Recognition of ribonuclease T1 by a helical minibinder

This site on ribonuclease T1 from Helotiales poses a mixed chemical problem. Its loops, strands and stretch of helix present hydrocarbon side chains among charges of both signs, hydroxyls and backbone groups, and any polar group that a binder covers gives up some of its water. Every structure and binding outcome here comes from computation, not experiment.

Target sequence: MQFLSFLAILAATSSCVSSAAIDNTVGLSMRDELDDIINLPTKSVRCGGSLARAEIHTTADIKKAATNTLNHLDANTVVGDQNYPKRYGYRDPAVTLSSQCSATDTLYEFPITRGTWNGVPGDTTDIPDRIIIKRTSKKGIYCGLITHTGAPASPITNNPFQSCTG

Starting binder: QQKSKIESIMEKVLSPLIDFFIENDGDEAARAFVDAAKTGAEEFLNSSDNLTYDDLESFLIKLFKEYASEASVEEMSDKIKSQVKKLAA

Co-folded model of the target and the binder:
């Protein structure tokens, strides 16, 4: 698994071309360490409402967060002080996910940062953004990014979310 | 106070410019612009007690040009000026 990483699935390069070659040939390898991830965005996603709190998540960083989420789900492992990936209930009124994702689906949230977060730091107080992934038997589906940053107050929770844009 | 209005106008102009970079100049330009805008906006707002709307226009154009492609500068420079004037009115 240290062998990076990601040859197989169809699509992408990680540190160098070879480790993220998920293109046509790698997608045919049938290795299971990377499930297919569909519906990934083709452009950066912006989180945060005000300039002072804005963050840009690049397509590369989104793919890394989605891959980490699926790898943990496949391995039945969790990381960080709050045990991510964890179930996301899709009850925030300010969140609108992809039409492929609904409140009755099995949805997971996982922190997203620049580069890679995989449980360090364990405390995510300063990591307000989450990727939402729908898990099916064979695939991960990107549902969107959500954030605590600028989220409207909620009577349901002290830690509400709102959608990121893009 | 005029400084508060300048800050509000600056936010209203910079926020759509981030989206413009995402659409036209790519991931790294958008990220670099956001990072520079956060620092530059703070420095601009603290640079004088008597900021003007002309000062704001000059700041925004200079900041945008530093990160934008030549095509984006050509497309957007007059729009930035017009938006500042519109919001200042």
């Amino acid at each position: 698994m240290q062998f990076l990483s990601f040859l197989a699935i169809l699509a992408a390069t990680s540190s160098c071309v070879s480790s993220a070659a998920i293109d046509n040939t790698v997608g045919l390898s049938m290795r299971d360490e990377l499930d297919d991830i569909i519906n990934l965005p083709t452009k950066s996603v912006r989180c945060g409402g005000s300039l002072a709190r804005a963050e840009i998540h690049t397509t590369a960083d989104i793919k890394k967060a989605a891959t980490n989420t699926l790898n943990h789900l496949d391995a039945n492992t969790v990381v960080g002080d709050q045990n991510y990936p964890k179930r996301y209930g899709y009850r925030d009124p300010a969140v609108t996910l992809s039409s492929q994702c609904s409140a009755t689906d099995t949805l997971y949230e996982f922190p997203i940062t620049r580069g890679t977060w995989n449980g360090v730091p364990g405390d995510t107080t300063d990591i307000p953004d989450r990727i939402i992934i729908k898990r099916t038997s064979k695939k991960g589906i990107y549902c969107g990014l959500i954030t605590h940053t600028g989220a409207p107050a909620s009577p349901i929770t002290n830690n509400p979310f709102q959608s990121c844009t893009g | 106070q005029q400084k508060s209005k300048i800050e509000s106008i600056m936010e209203k102009v910079l926020s759509p410019l981030i989206d413009f970079f995402i659409e036209n100049d790519g991931d790294e330009a958008a990220r670099a612009f956001v990072d520079a805008a956060k620092t530059g906006a703070e420095e601009f707002l603290n640079s004088s007690d008597n900021l003007t709307y002309d000062d704001l226009e000059s700041f925004l154009i200079k900041l945008f040009k530093e990160y934008a492609s030549e095509a984006s500068v050509e497309e957007m420079s007059d729009k930035i000026k017009s938006q500042v004037k519109k919001l200042a009115a």

The binder meets the site with its first two helices. Its Asp19, Glu23 and Asp35 form salt bridges with target Arg46, Lys43 and Arg114, respectively, and its Asp27 hydrogen-bonds to target Ser44 and Thr59. Each trial makes one edit to the template, the best binder so far.

The first trial puts lysine in place of Gln2, and the prediction is, in a word, neutral. Neither side chain keeps a contact with the target from this end of the first helix, so the added charge has no evident partner. Gln2 stays.

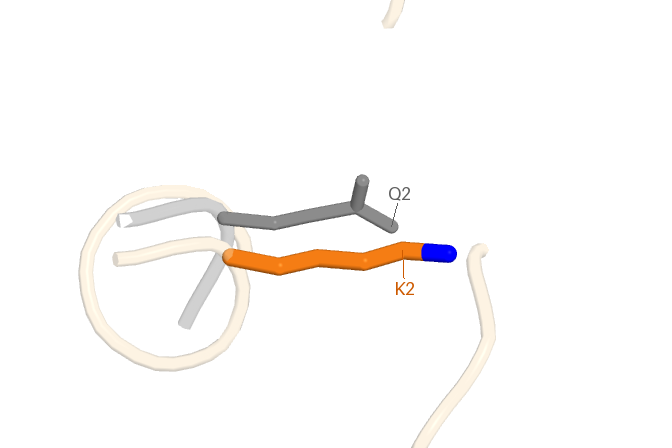
Lysine (orange) in place of binder Gln2 (gray), with no target residue near enough to appear in blue. These views use one predicted model apiece and draw its polar contacts as dashes; the text counts only contacts that most of the models share.

With glutamine in place of Ile18, the binder is predicted to associate less readily than the template. Isoleucine, in the first helix, lies against target Arg46; glutamine does too, and adds a hydrogen bond. However, hydrogen bonds from binder Glu11 to the target Leu51 backbone and from the binder Ser15 backbone to target Arg46 disappear, as does binder Ala37's contact with that leucine. These losses may outweigh the new bond, and Ile18 is retained.

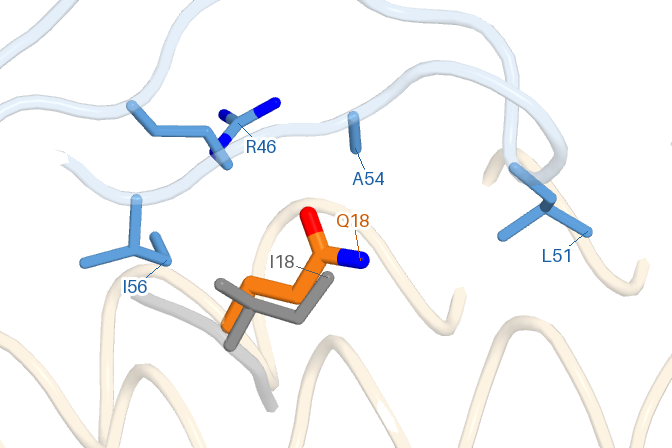
Glutamine in place of binder Ile18, with target Arg46, Leu51, Ala54 and Ile56.

Carrying isoleucine in place of binder Ser15, the modelled complex appears more stable. Serine hydrogen-bonds to target Arg46 through both side chain and backbone. Isoleucine gives up those bonds and rests on target Leu51, which loses touch with binder Ala37. Shielding hydrocarbon from water plausibly repays the lost polar contacts. This variant becomes the template.

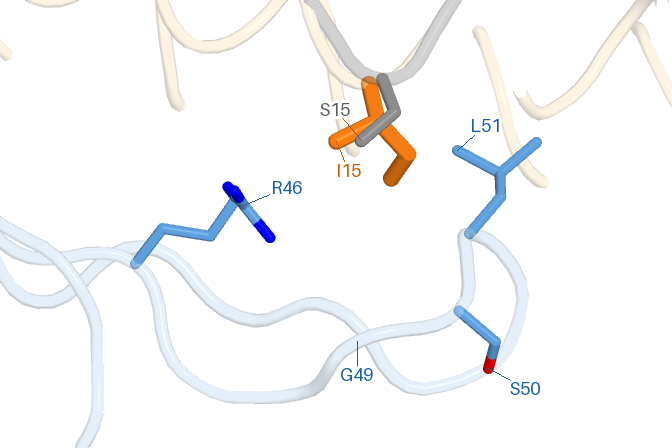
Isoleucine in place of binder Ser15, with target Arg46, Gly49, Ser50 and Leu51.

Aspartate in place of Glu11 makes predicted binding little different. The shorter acid still touches target Ser50 and hydrogen-bonds to the Leu51 backbone, though it no longer packs against that leucine. Binder Ile15 shifts from the leucine to target Gly49 and Ser50, while binder Ala37 returns to it. Either acid seems able to serve this loop, and the template keeps Glu11.

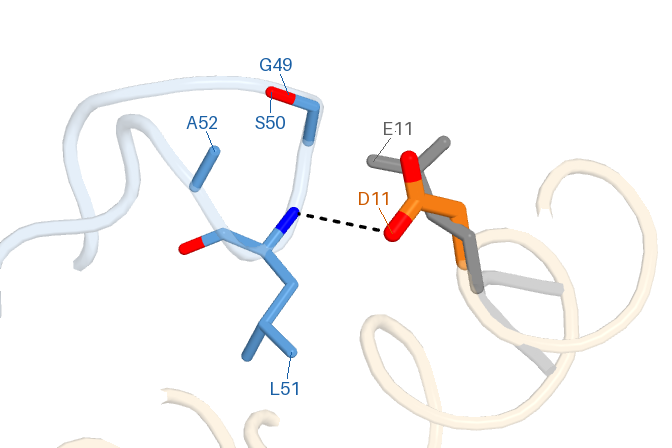
Aspartate in place of binder Glu11, with the target loop from Gly49 to Ala52.

The expectation for methionine in place of Ile22 is that it greatly weakens binding. From the first helix, isoleucine contacts target Ser44 and Ile56. Methionine keeps Ile56 but trades Ser44 for target Val45 and Arg46, and binder Glu11 parts from target Ser50. Both side chains are nonpolar, which suggests that the compact, branched shape matters. Ile22 remains.

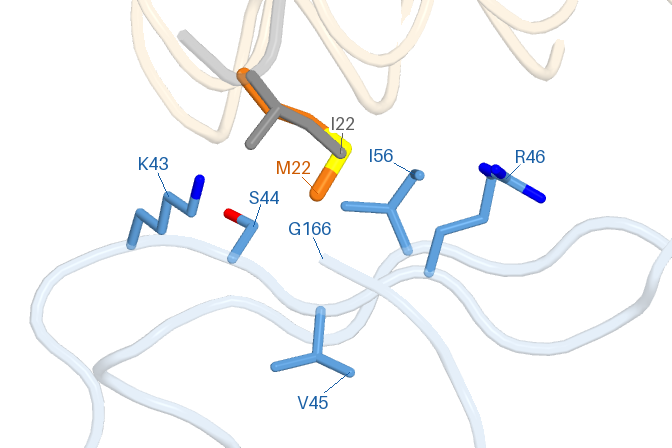
Methionine in place of binder Ile22, with target Ser44, Val45, Arg46 and Ile56.

For tyrosine in place of Lys38, the computed verdict is far worse. This second-helix lysine lies along target Leu51 and Ala54 and hydrogen-bonds to the Ala54 backbone. Tyrosine contacts target Leu51, Ala52 and Arg53 without making that bond. Binder Ile15 also slips from the leucine to target Gly49, and binder Asp27 loses a hydrogen bond to target Thr59. The ring apparently disturbs the fit well beyond its own position, and the edit is dropped.

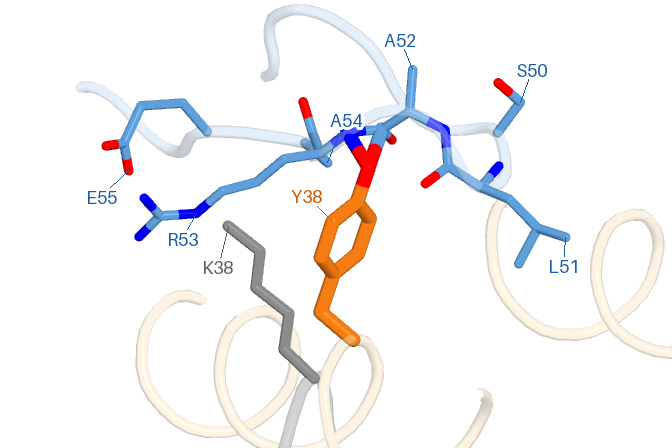
Tyrosine in place of binder Lys38, with target Leu51, Ala52, Arg53 and Ala54.

The variant with serine in place of Val34 is predicted to associate more readily. Both residues touch target Ile56 from the second helix, and serine shows no new hydrogen bond to the target. The gains lie elsewhere, as binder Leu14 meets target Leu51 and binder Asp27 settles against target Thr59. A smaller side chain may let the helices seat more closely. Ser34 joins Ile15 in the template.

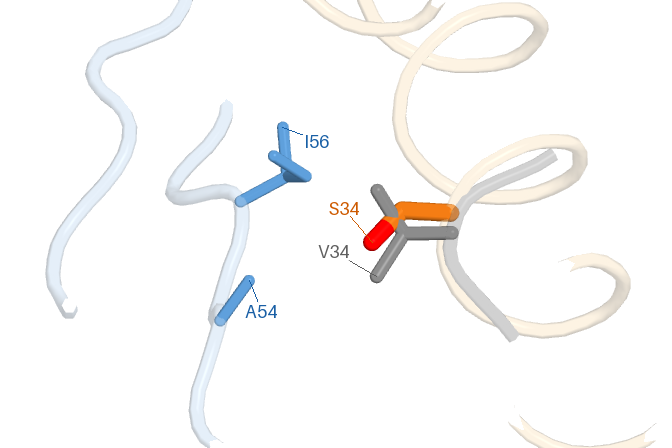
Serine in place of binder Val34, with target Ala54 and Ile56.

With glutamate in place of binder Ser82, the modelled complex appears about as stable as the template's. The position lies in the fourth helix, where neither hydroxyl nor carboxylate engages the target. Ser82 stays.

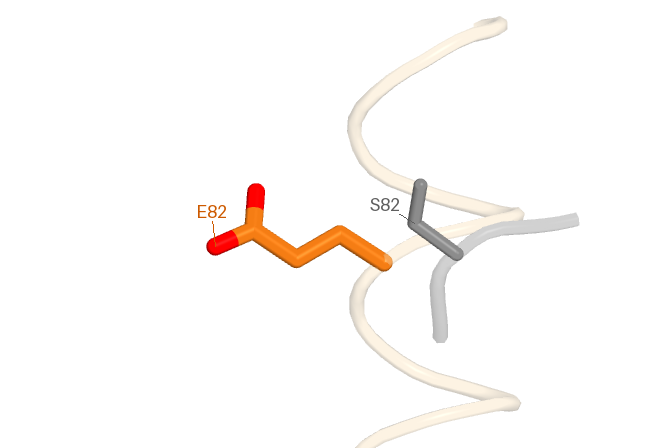
Glutamate in place of binder Ser82, with no target residue close enough to draw.

Serine in place of Pro16 makes no appreciable difference to predicted binding. Serine restores a backbone NH, which generally suits a helix, but neither residue holds a target contact. Binder Asp27 loses its packing against target Thr59 at no evident cost. The template keeps Pro16.

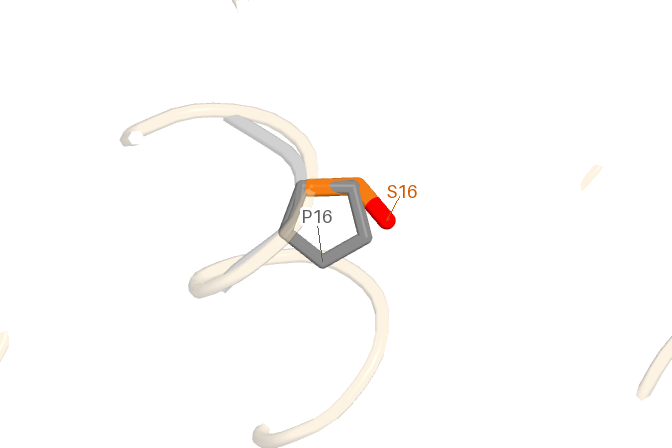
Serine in place of binder Pro16, with no target residue in range.

Tyrosine in place of Ile15 is expected to weaken binding. Where isoleucine touches only target Leu51, tyrosine also reaches target Arg46, Gly49 and Ser50, and hydrogen-bonds to that arginine and the target Gly48 backbone. Binder Ile18 and Ala37 gain contacts, while binder Glu11 and Asp27 lose packing against target Ser50 and Thr59, respectively. The richer contacts do not explain the decline, though fitting a large ring against the loop may carry a cost. Ile15 remains.

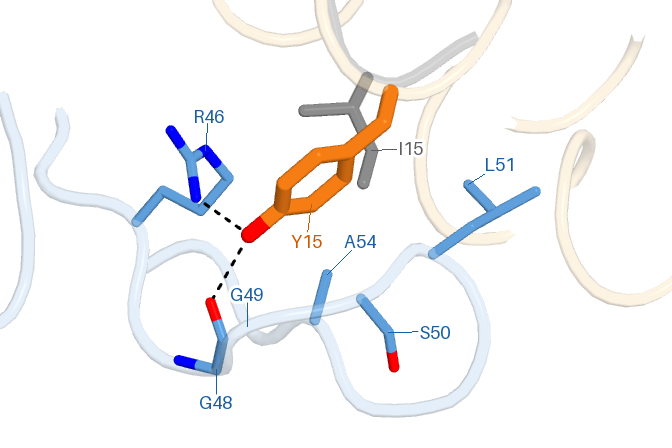
Tyrosine in place of binder Ile15, with target Arg46, Gly48, Gly49, Ser50 and Leu51.

Serine in place of Glu57 is, in short, predicted to be neutral. The edit removes a charge from the third helix, where neither residue has a lasting contact with the target. The template is unchanged.

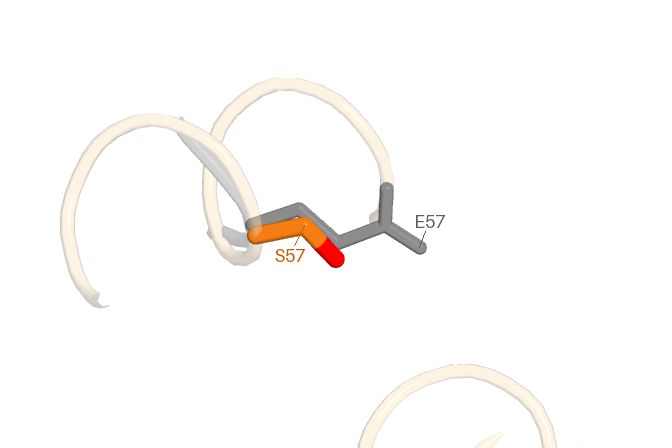
Serine in place of binder Glu57, with no target residue near enough to show.

With leucine in place of Glu11, the binder is computed to associate less readily. Leucine still meets target Leu51, but its side chain cannot hydrogen-bond to that residue's backbone, and it leaves target Ser50. Binder Ala37 regains target Leu51, while binder Lys38 stops packing against target Ala54. Since aspartate keeps the backbone bond and is tolerated, losing that bond is a likely cause. Glu11 is retained.

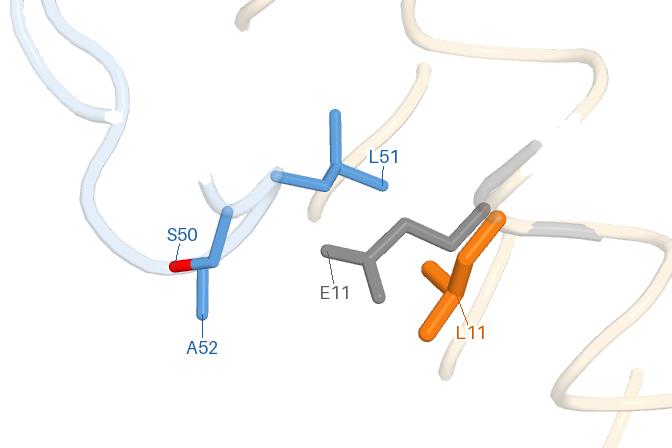
Leucine in place of binder Glu11, with target Ser50, Leu51 and Ala52.

Carrying tyrosine in place of binder Ala30, the modelled complex appears much less stable. Alanine only grazes target Ile56 from the second helix. Tyrosine lies against target Ile56 and Ser44 and hydrogen-bonds to the serine, while binder Asp27 loses packing against target Thr59. That same loss is harmless with serine at binder position 16, so the contacts alone do not account for the drop. Crowding by the ring is one possibility. Ala30 stays.

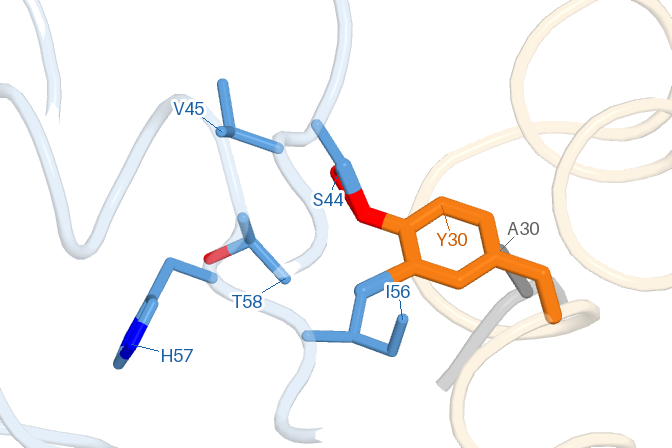
Tyrosine in place of binder Ala30, with target Ser44, Val45, Ile56, His57 and Thr58.

Glutamate in place of Asp25 makes predicted binding stronger. Neither acid keeps a target contact from this spot late in the first helix, but nearby binder Glu23 gains a hydrogen bond from its backbone to target Lys43. The effect is presumably indirect, perhaps because glutamate suits a helix better and adjusts the local backbone. Glu25 enters the template.

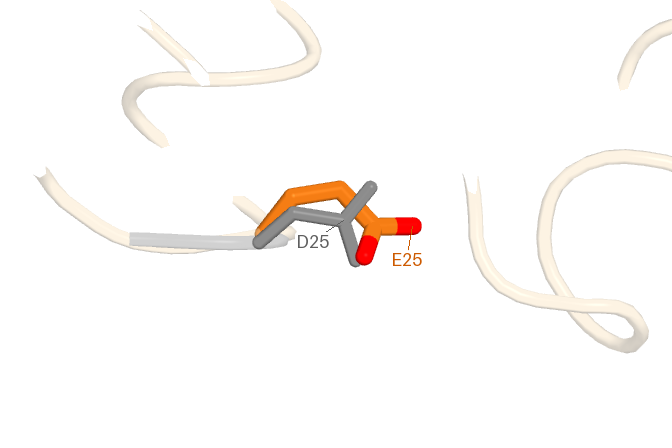
Glutamate in place of binder Asp25, with no target residue close enough to draw.

The expectation for leucine in place of Lys38 is that it weakens binding. Leucine keeps target Leu51 and picks up target Ala52, but loses both the packing and the backbone hydrogen bond at target Ala54. Tyrosine forfeits the same contacts, which suggests that lysine's reach and donor tip matter more than added nonpolar bulk. Lys38 remains.

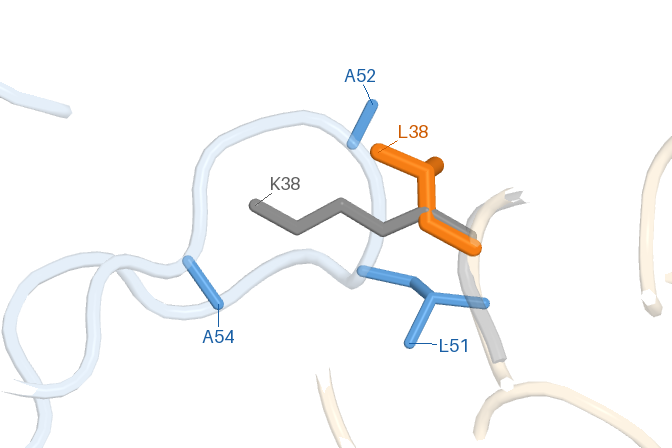
Leucine in place of binder Lys38, with target Leu51, Ala52 and Ala54.

For tyrosine in place of Arg31, the prediction comes out far worse. This second-helix arginine forms a salt bridge with target Asp61 and hydrogen-bonds to the target Ile56 backbone, despite the like charge of target Arg114 nearby. Tyrosine preserves packing against target Ile56, Thr58 and Arg114 and hydrogen-bonds to the last, but gives up both original polar links, probably the main cost. Binder Lys38 also loses packing against target Ala54 and nears the positive target Arg114. Arg31 is kept.

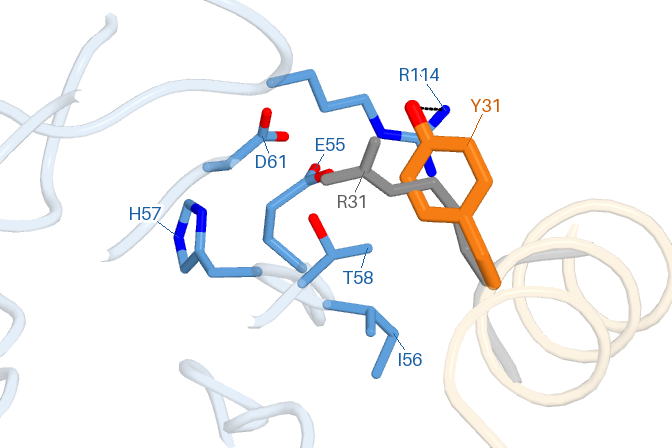
Tyrosine in place of binder Arg31, with target Ile56, Thr58, Asp61 and Arg114.

The best design overall carries isoleucine in place of Ser15, serine in place of Val34 and glutamate in place of Asp25. It is predicted to bind far better than the starting binder, and its interface is modelled with confidence.

Final binder: QQKSKIESIMEKVLIPLIDFFIENEGDEAARAFSDAAKTGAEEFLNSSDNLTYDDLESFLIKLFKEYASEASVEEMSDKIKSQVKKLAA

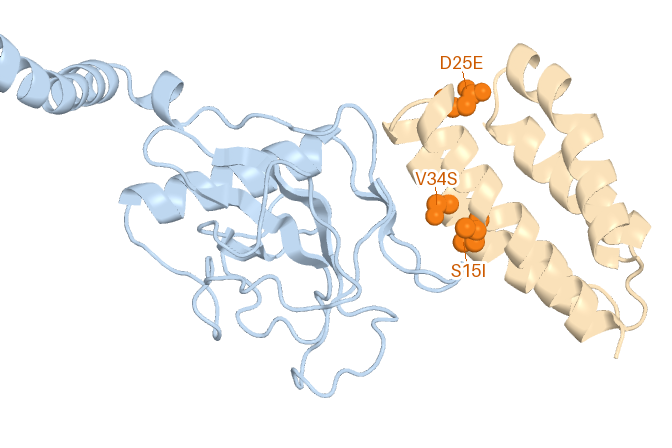
The final complex, with the target pale blue, the binder pale orange and the changed side chains as orange spheres.

The predictions favor a binder that covers target Leu51 and Ile56 with modestly sized side chains and anchors itself around them with polar groups. In the binder, that means isoleucine at 15, 18 and 22, supported by Leu14, and small residues at 30 and 34. The anchors are an acid at 11 and lysine at 38 for the target backbone, and arginine at 31 for both that backbone and target Asp61. Binder Asp19, Glu23, Asp27 and Asp35 add polar links that no trial tests directly, and glutamate at 25 seems to help from outside the interface. The predictions disfavor tyrosine at 15, 30, 31 or 38, glutamine at 18, methionine at 22, and leucine at 11 or 38, where it displaces a hydrogen bond to the target backbone.